Researcher: How does a nanobody grip a small surface where acidic side chains lie beside exposed hydrophobic ones? Burying the latter is useful, but taking water from the former has a cost. The target is the Act minimal PKS acyl carrier protein from Streptomyces: MAEFGQAELEEIMRQSMGEDEPVDLSAQDTRTFEELGYDSLAVLEVVNRIARTYEVQLPEEELAEVKTPIGLLAFVKERLRAAA

The starting nanobody, numbered sequentially rather than by an antibody scheme, is: QVQLVESGGGLVQAGGSLRLSCAVSGRIPSGYVPGWFRQAPGKEREFVATISWRSGSTLYADSVKGRFTISRDTAKNMVFLQMNSLKIEDTALYYCAVLRLLGASGGTYTYTVDYWGQGTQVTVSS

Modeller: The structures, and every verdict on whether a swap helps binding, are computed rather than measured. Each variant is compared with the parent, the best design so far.

Researcher: What about the binder swaps Gly31Tyr in CDR1 and Ser57Asn in CDR2? Gly31 hydrogen-bonds through its backbone to target Ser40, while Ser57 only brushes target Ser16, Leu41 and Glu45.

Modeller: The pair is predicted to be advantageous and becomes the parent. Tyr31 keeps the backbone bonds and lies against target Glu34, Asp39, Ser40 and Val43, while Asn57 bonds to the Ser16 backbone. Either gain may offset the loss of binder Arg100's salt bridge to Glu34.

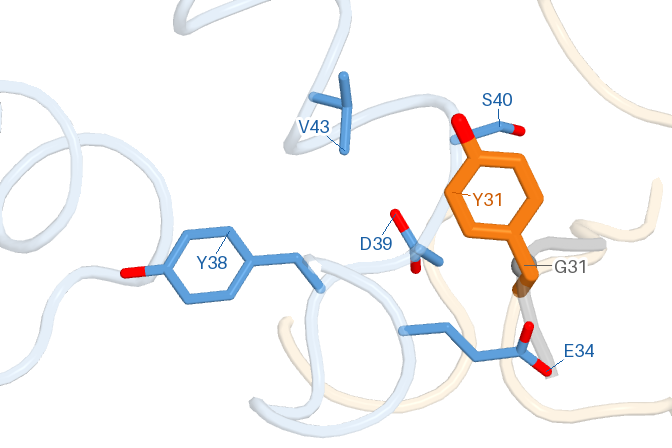
Gly31Tyr beside Glu34, Tyr38, Asp39, Ser40 and Val43, with the old residue gray, the new orange and the target blue. Throughout, dashed lines are the polar contacts of just the one model drawn; the text follows the consensus of the predictions, so the two can differ.

Researcher: And Ser30Thr with Leu99Trp? Ser30 hydrogen-bonds to target Glu34, and Leu99, in CDR3, grazes Ser40.

Modeller: That ranks worse. Thr30 rests against Glu34 and Gly37 without the bond, and Trp99 adds bulk but no real contact. Either could be responsible.

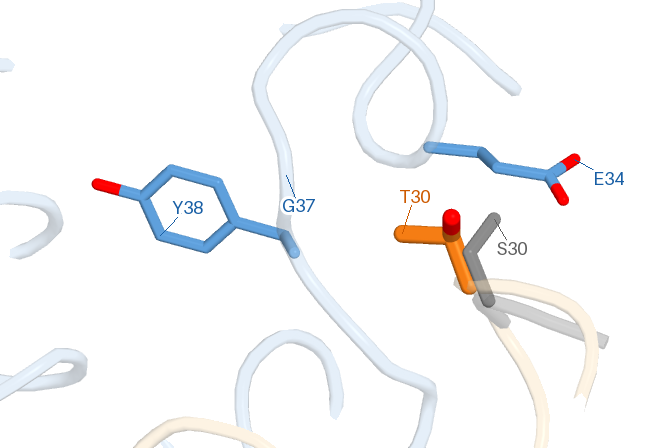
Ser30Thr with target Glu34, Gly37 and Tyr38.

Researcher: Suppose Tyr31Gly removes the ring, while Gly103Ala changes a CDR3 residue just within reach of target Leu44 and Glu60?

Modeller: The predicted effect is negative. Ala103 meets Glu60, but Gly31 retains only its backbone bonds. The new methyl probably cannot replace the surface the ring covers.

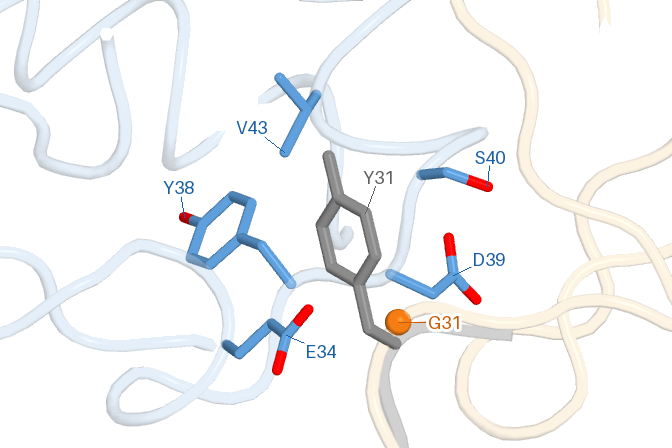
Tyr31Gly with target Glu34, Tyr38, Asp39, Ser40 and Val43.

Researcher: How about Tyr31Gly with Leu101Phe? Leu101, in CDR3, nestles against target Ser40, Leu41 and Leu44, and its backbone bonds to Ser40.

Modeller: This scores below the parent. Phe101 preserves those contacts and Arg100 regains its salt bridge, so the missing tyrosine is the likelier cause.

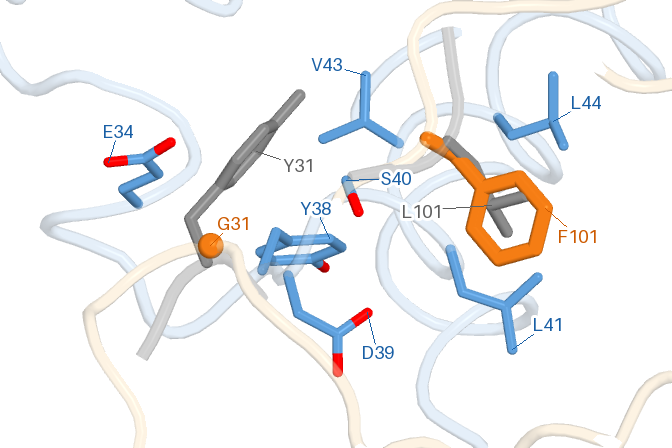
Tyr31Gly and Leu101Phe around target Asp39, Ser40, Leu41 and Leu44.

Researcher: What if Leu101Phe comes with Leu99Arg, replacing the leucine that skims Ser40?

Modeller: It ranks far worse. The pose shifts, and Phe101 touches only Ser40, losing the backbone bond and both target leucines. Binder Tyr31 reaches Tyr38 and binder Thr50 reaches Leu41, apparently to little benefit. Since Phe101 fits in the previous variant, Arg99 may be disturbing the loop.

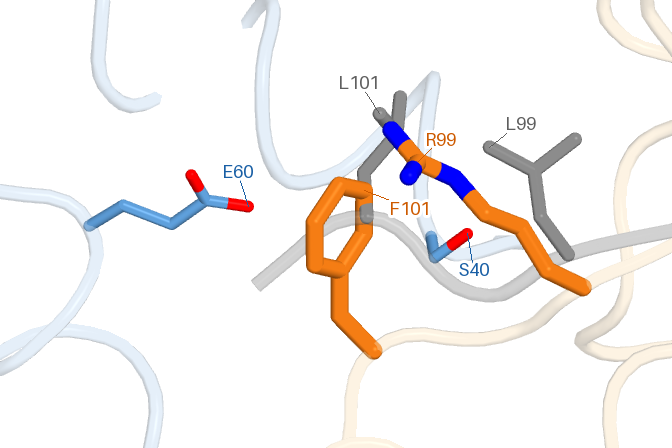
Leu101Phe and Leu99Arg near target Ser40 and Glu60, with the old binder superposed on the new pose.

Researcher: What do Arg100Ser and Leu102Arg do in CDR3? The old residues make only glancing contact, with Ser40 and Glu60 respectively.

Modeller: They are predicted to be tolerated, with no clear gain, so the parent stays. Ser100 remains peripheral, and Arg102 forms a salt bridge with Glu60. An exposed ion pair may do little more than repay the water it displaces.

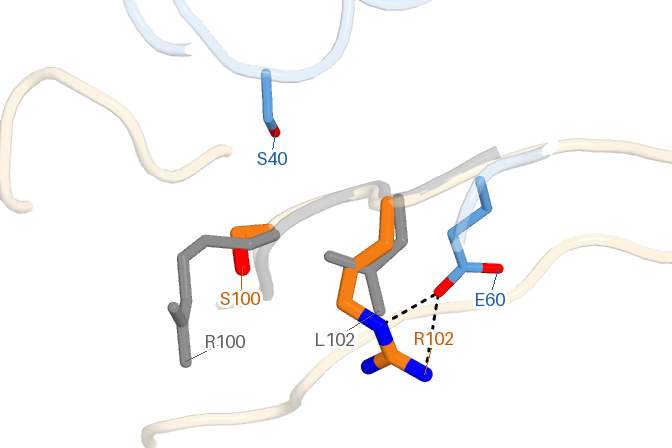
Leu102Arg and Arg100Ser with target Ser40 and Glu60.

Researcher: And Arg54Phe with Leu101Tyr, at the position facing Leu41 and Leu44? Arg54, in CDR2, leans on target Met17 and pairs with Glu19.

Modeller: These are expected to reduce affinity. Tyr101 holds the leucine's contacts and binder Tyr109 gains a hydrogen bond to target Asn48, but Phe54 finds no stable partner. Losing the arginine's contacts is a plausible cause, though the larger ring at 101 may contribute.

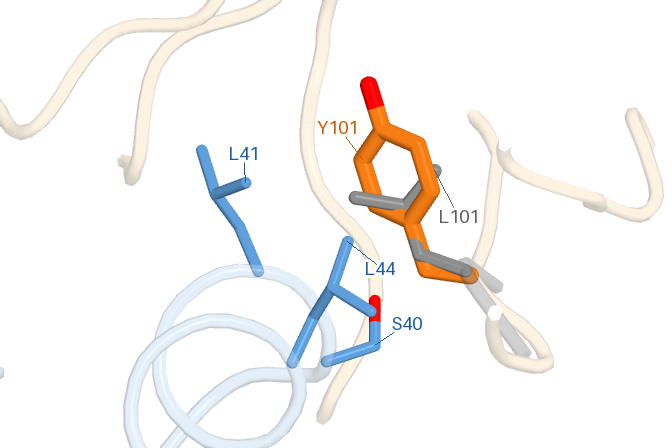
Leu101Tyr with target Ser40, Leu41 and Leu44.

Researcher: Take Tyr31Gly with Val33Leu. Val33, in CDR1, sits against target Asp39.

Modeller: That is predicted to be very damaging. The ring's contacts vanish, although Leu33 reaches Leu41 as well as Asp39 and the Arg100 salt bridge returns. The drop exceeds those of the earlier glycine variants, so the longer side chain may fit poorly, but the contacts do not show why.

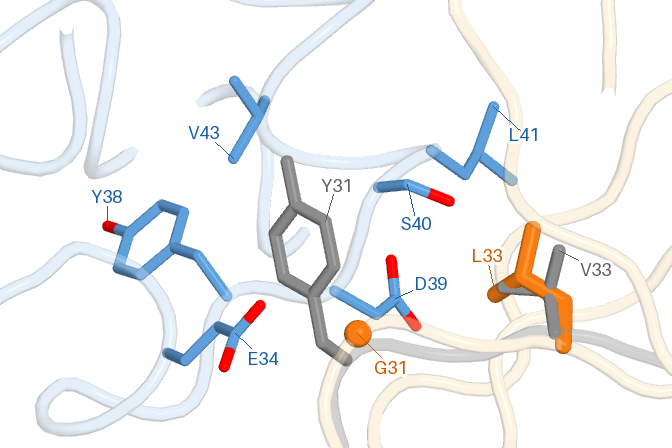
Tyr31Gly and Val33Leu around target Asp39, Ser40, Leu41 and Val43.

Researcher: What of Tyr31Asn, a smaller polar replacement for the ring, together with Gly103Asp near Leu44 and Glu60?

Modeller: It scores far below the parent. Asn31 keeps only the backbone bonds, and Asp103 makes little contact. Binder Leu102 settles against Glu60, but Thr110 loses that residue and Leu101 loses its side-chain contact with Ser40. Repulsion between Asp103 and Glu60 may compound the ring's loss.

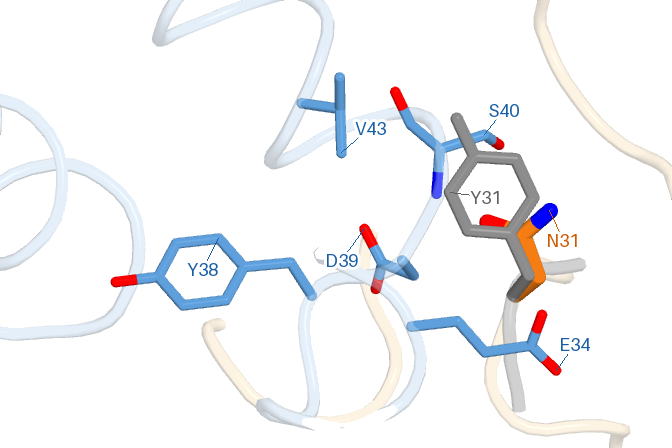
Tyr31Asn with target Glu34, Tyr38, Asp39, Ser40 and Val43.

Researcher: And Leu99His with Thr110Tyr? Leu99 is at the fringe of Ser40, while Thr110, in CDR3, touches and hydrogen-bonds to Glu60.

Modeller: The predicted effect is negative. His99 stays marginal, and Tyr110 has no lasting target contact. Its hydroxyl probably lies too far out to take over the threonine's bond.

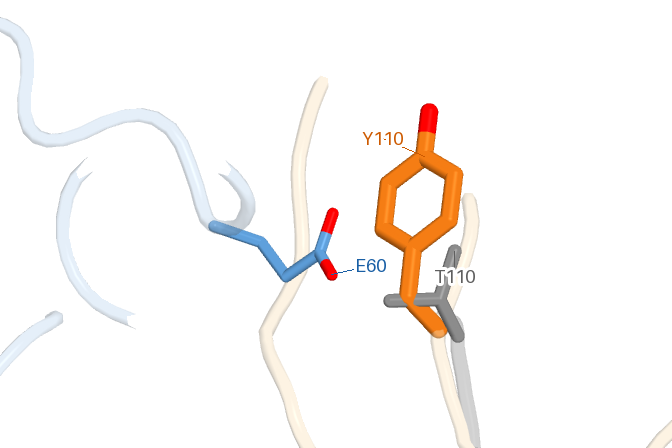
Thr110Tyr with target Glu60.

Researcher: How does Tyr31Gly fare alongside Leu102Gly, which removes a side chain that hardly reaches Glu60?

Modeller: It ranks worse. Gly102 only brushes Leu44 and Glu60. Binder Asn57 meets Glu45 and Arg100 pairs with Glu34, but these seem insufficient to replace the ring. The glycine may also loosen CDR3.

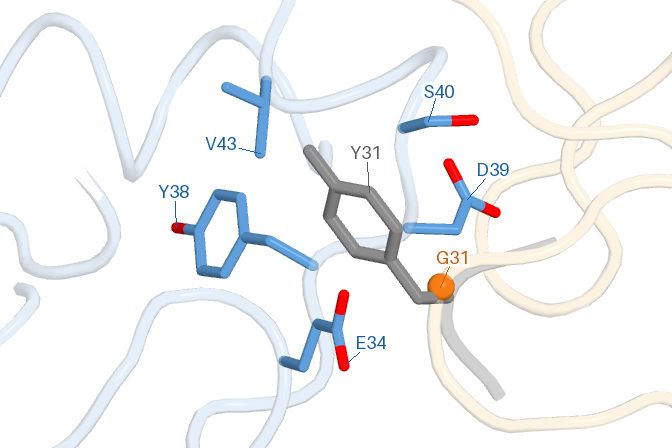
Tyr31Gly with target Glu34, Tyr38, Asp39, Ser40 and Val43.

Researcher: What about Tyr32Glu with Thr110His? Tyr32, in CDR1, grazes Asp39, and Thr110 holds Glu60.

Modeller: This is expected to enhance affinity and becomes the parent. Glu32 remains peripheral, while His110 keeps both the hydrogen bond and the close contact with Glu60. Imidazole may present a donor at a more suitable distance than tyrosine does, but the contacts are essentially unchanged and neither swap can be credited alone.

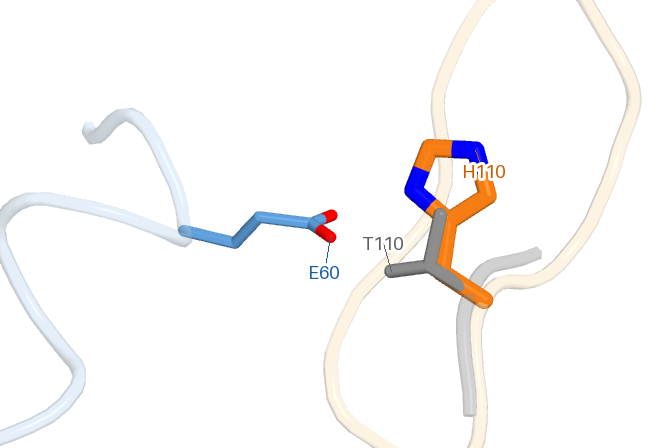
Thr110His with target Glu60.

Researcher: On that parent, what happens with Tyr31Gly and Leu101Ile, changing the residues over Val43 and Leu44 respectively?

Modeller: The variant scores below it. Ile101 reproduces the leucine's contacts, but the ring's are gone, and Ser30 loses its bond to Glu34 as Arg100 pairs there. CDR1 is the likelier source of the loss.

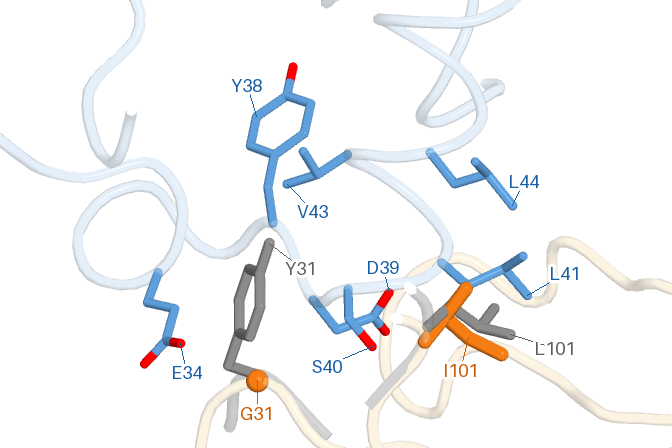
Tyr31Gly and Leu101Ile around target Glu34, Ser40, Leu41, Val43 and Leu44.

Researcher: And Ser30Asp with Arg100Tyr? Ser30 bonds to Glu34, whereas Arg100 just skims Ser40.

Modeller: They are predicted to be damaging. Asp30 puts negative charge beside Glu34, which probably repels it. Tyr100 only brushes Ser40 and target Lys67, and a new bond from Asn57 to Glu45 apparently fails to compensate.

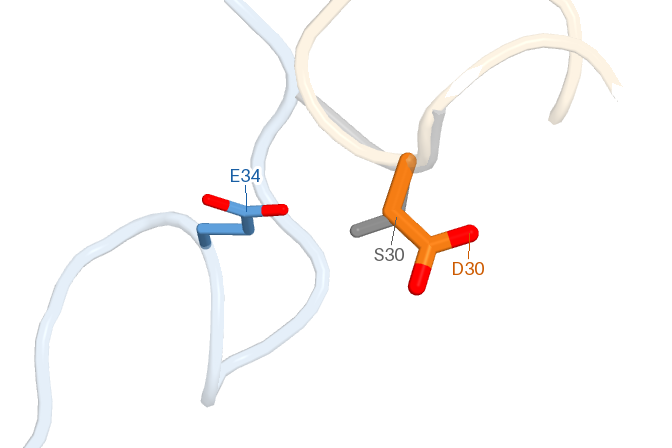
Ser30Asp with target Glu34.

Researcher: What if Ser30Ile replaces that hydrogen-bonding serine, with Leu101Ile at the target leucines?

Modeller: This ranks about level with the parent, which stays. Ile30 lies against Glu34 and Gly37, Ile101 maintains the contacts, and Asn57 bonds to Glu45. So the serine's bond seems replaceable. Threonine touches the same residues, which casts suspicion on Trp99 in that earlier variant.

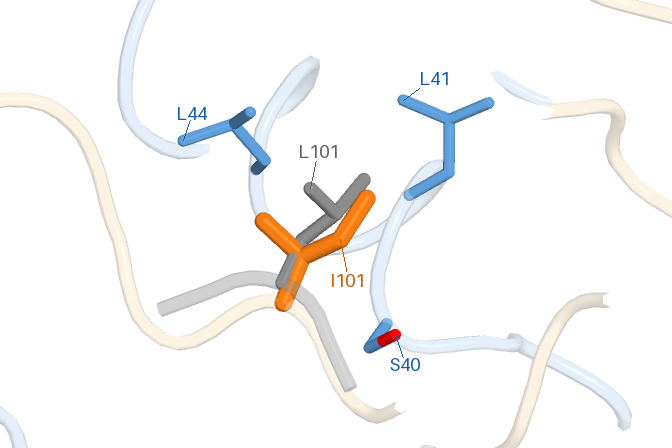
Leu101Ile with target Ser40, Leu41 and Leu44.

Researcher: How about Arg54Tyr with Leu101Gly? In this parent Arg54 only grazes target Gly37, while Leu101 still covers Ser40, Leu41 and Leu44.

Modeller: The predicted effect is strongly negative. Tyr54 finds no steady partner, Gly101 scarcely reaches Ser40, and His110 loses its bond to Glu60. Binder Thr50 meets Leu41 and the backbone of binder Ala104 bonds to Glu60, but uncovering the hydrophobic patch probably costs much more.

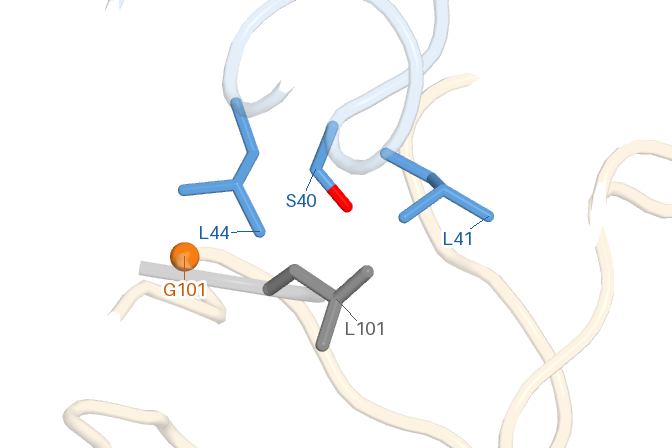
Leu101Gly with target Ser40, Leu41 and Leu44.

Researcher: Which design is best overall?

Modeller: The one carrying Gly31Tyr, Tyr32Glu, Ser57Asn and Thr110His. It ranks far better than the start, with moderate confidence in its predicted interface: QVQLVESGGGLVQAGGSLRLSCAVSGRIPSYEVPGWFRQAPGKEREFVATISWRSGNTLYADSVKGRFTISRDTAKNMVFLQMNSLKIEDTALYYCAVLRLLGASGGTYHYTVDYWGQGTQVTVSS

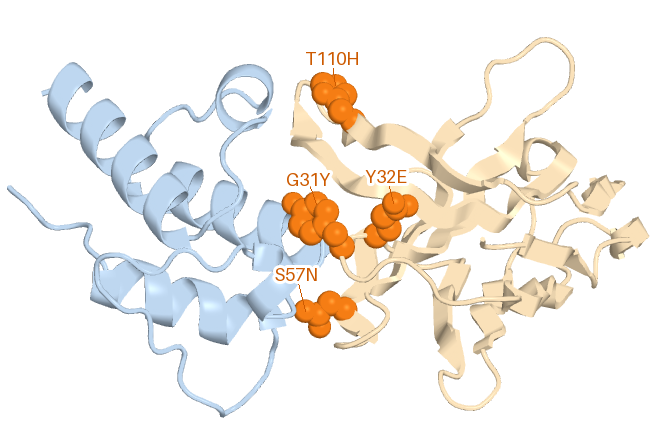
The final complex, with the target pale blue, the binder pale orange and the side chains changed from the start as orange spheres.

Researcher: What does this target want from a binder?

Modeller: The predictions favor covering the start of the helix at target Ser40, with backbone hydrogen bonds from binder positions 31 and 101. They favor tyrosine at 31, and leucine or isoleucine at 101 against target Leu41 and Leu44, supported by binder Leu59 on Leu41. Around this core, they favor compact Val33 and neutral hydrogen-bond donors: binder Ser52 to Asp39, Asn57 to the Ser16 backbone, His110 to Glu60 and, more optionally, Ser30 to Glu34.

Because the swaps come in pairs, individual blame is uncertain. Still, the predictions argue against shrinking 31 or 101, replacing Leu99, putting aromatics at 54 or tyrosine at 110, and placing acids at 30 or 103 beside target glutamates. An extra salt bridge is not by itself a sign of a better design.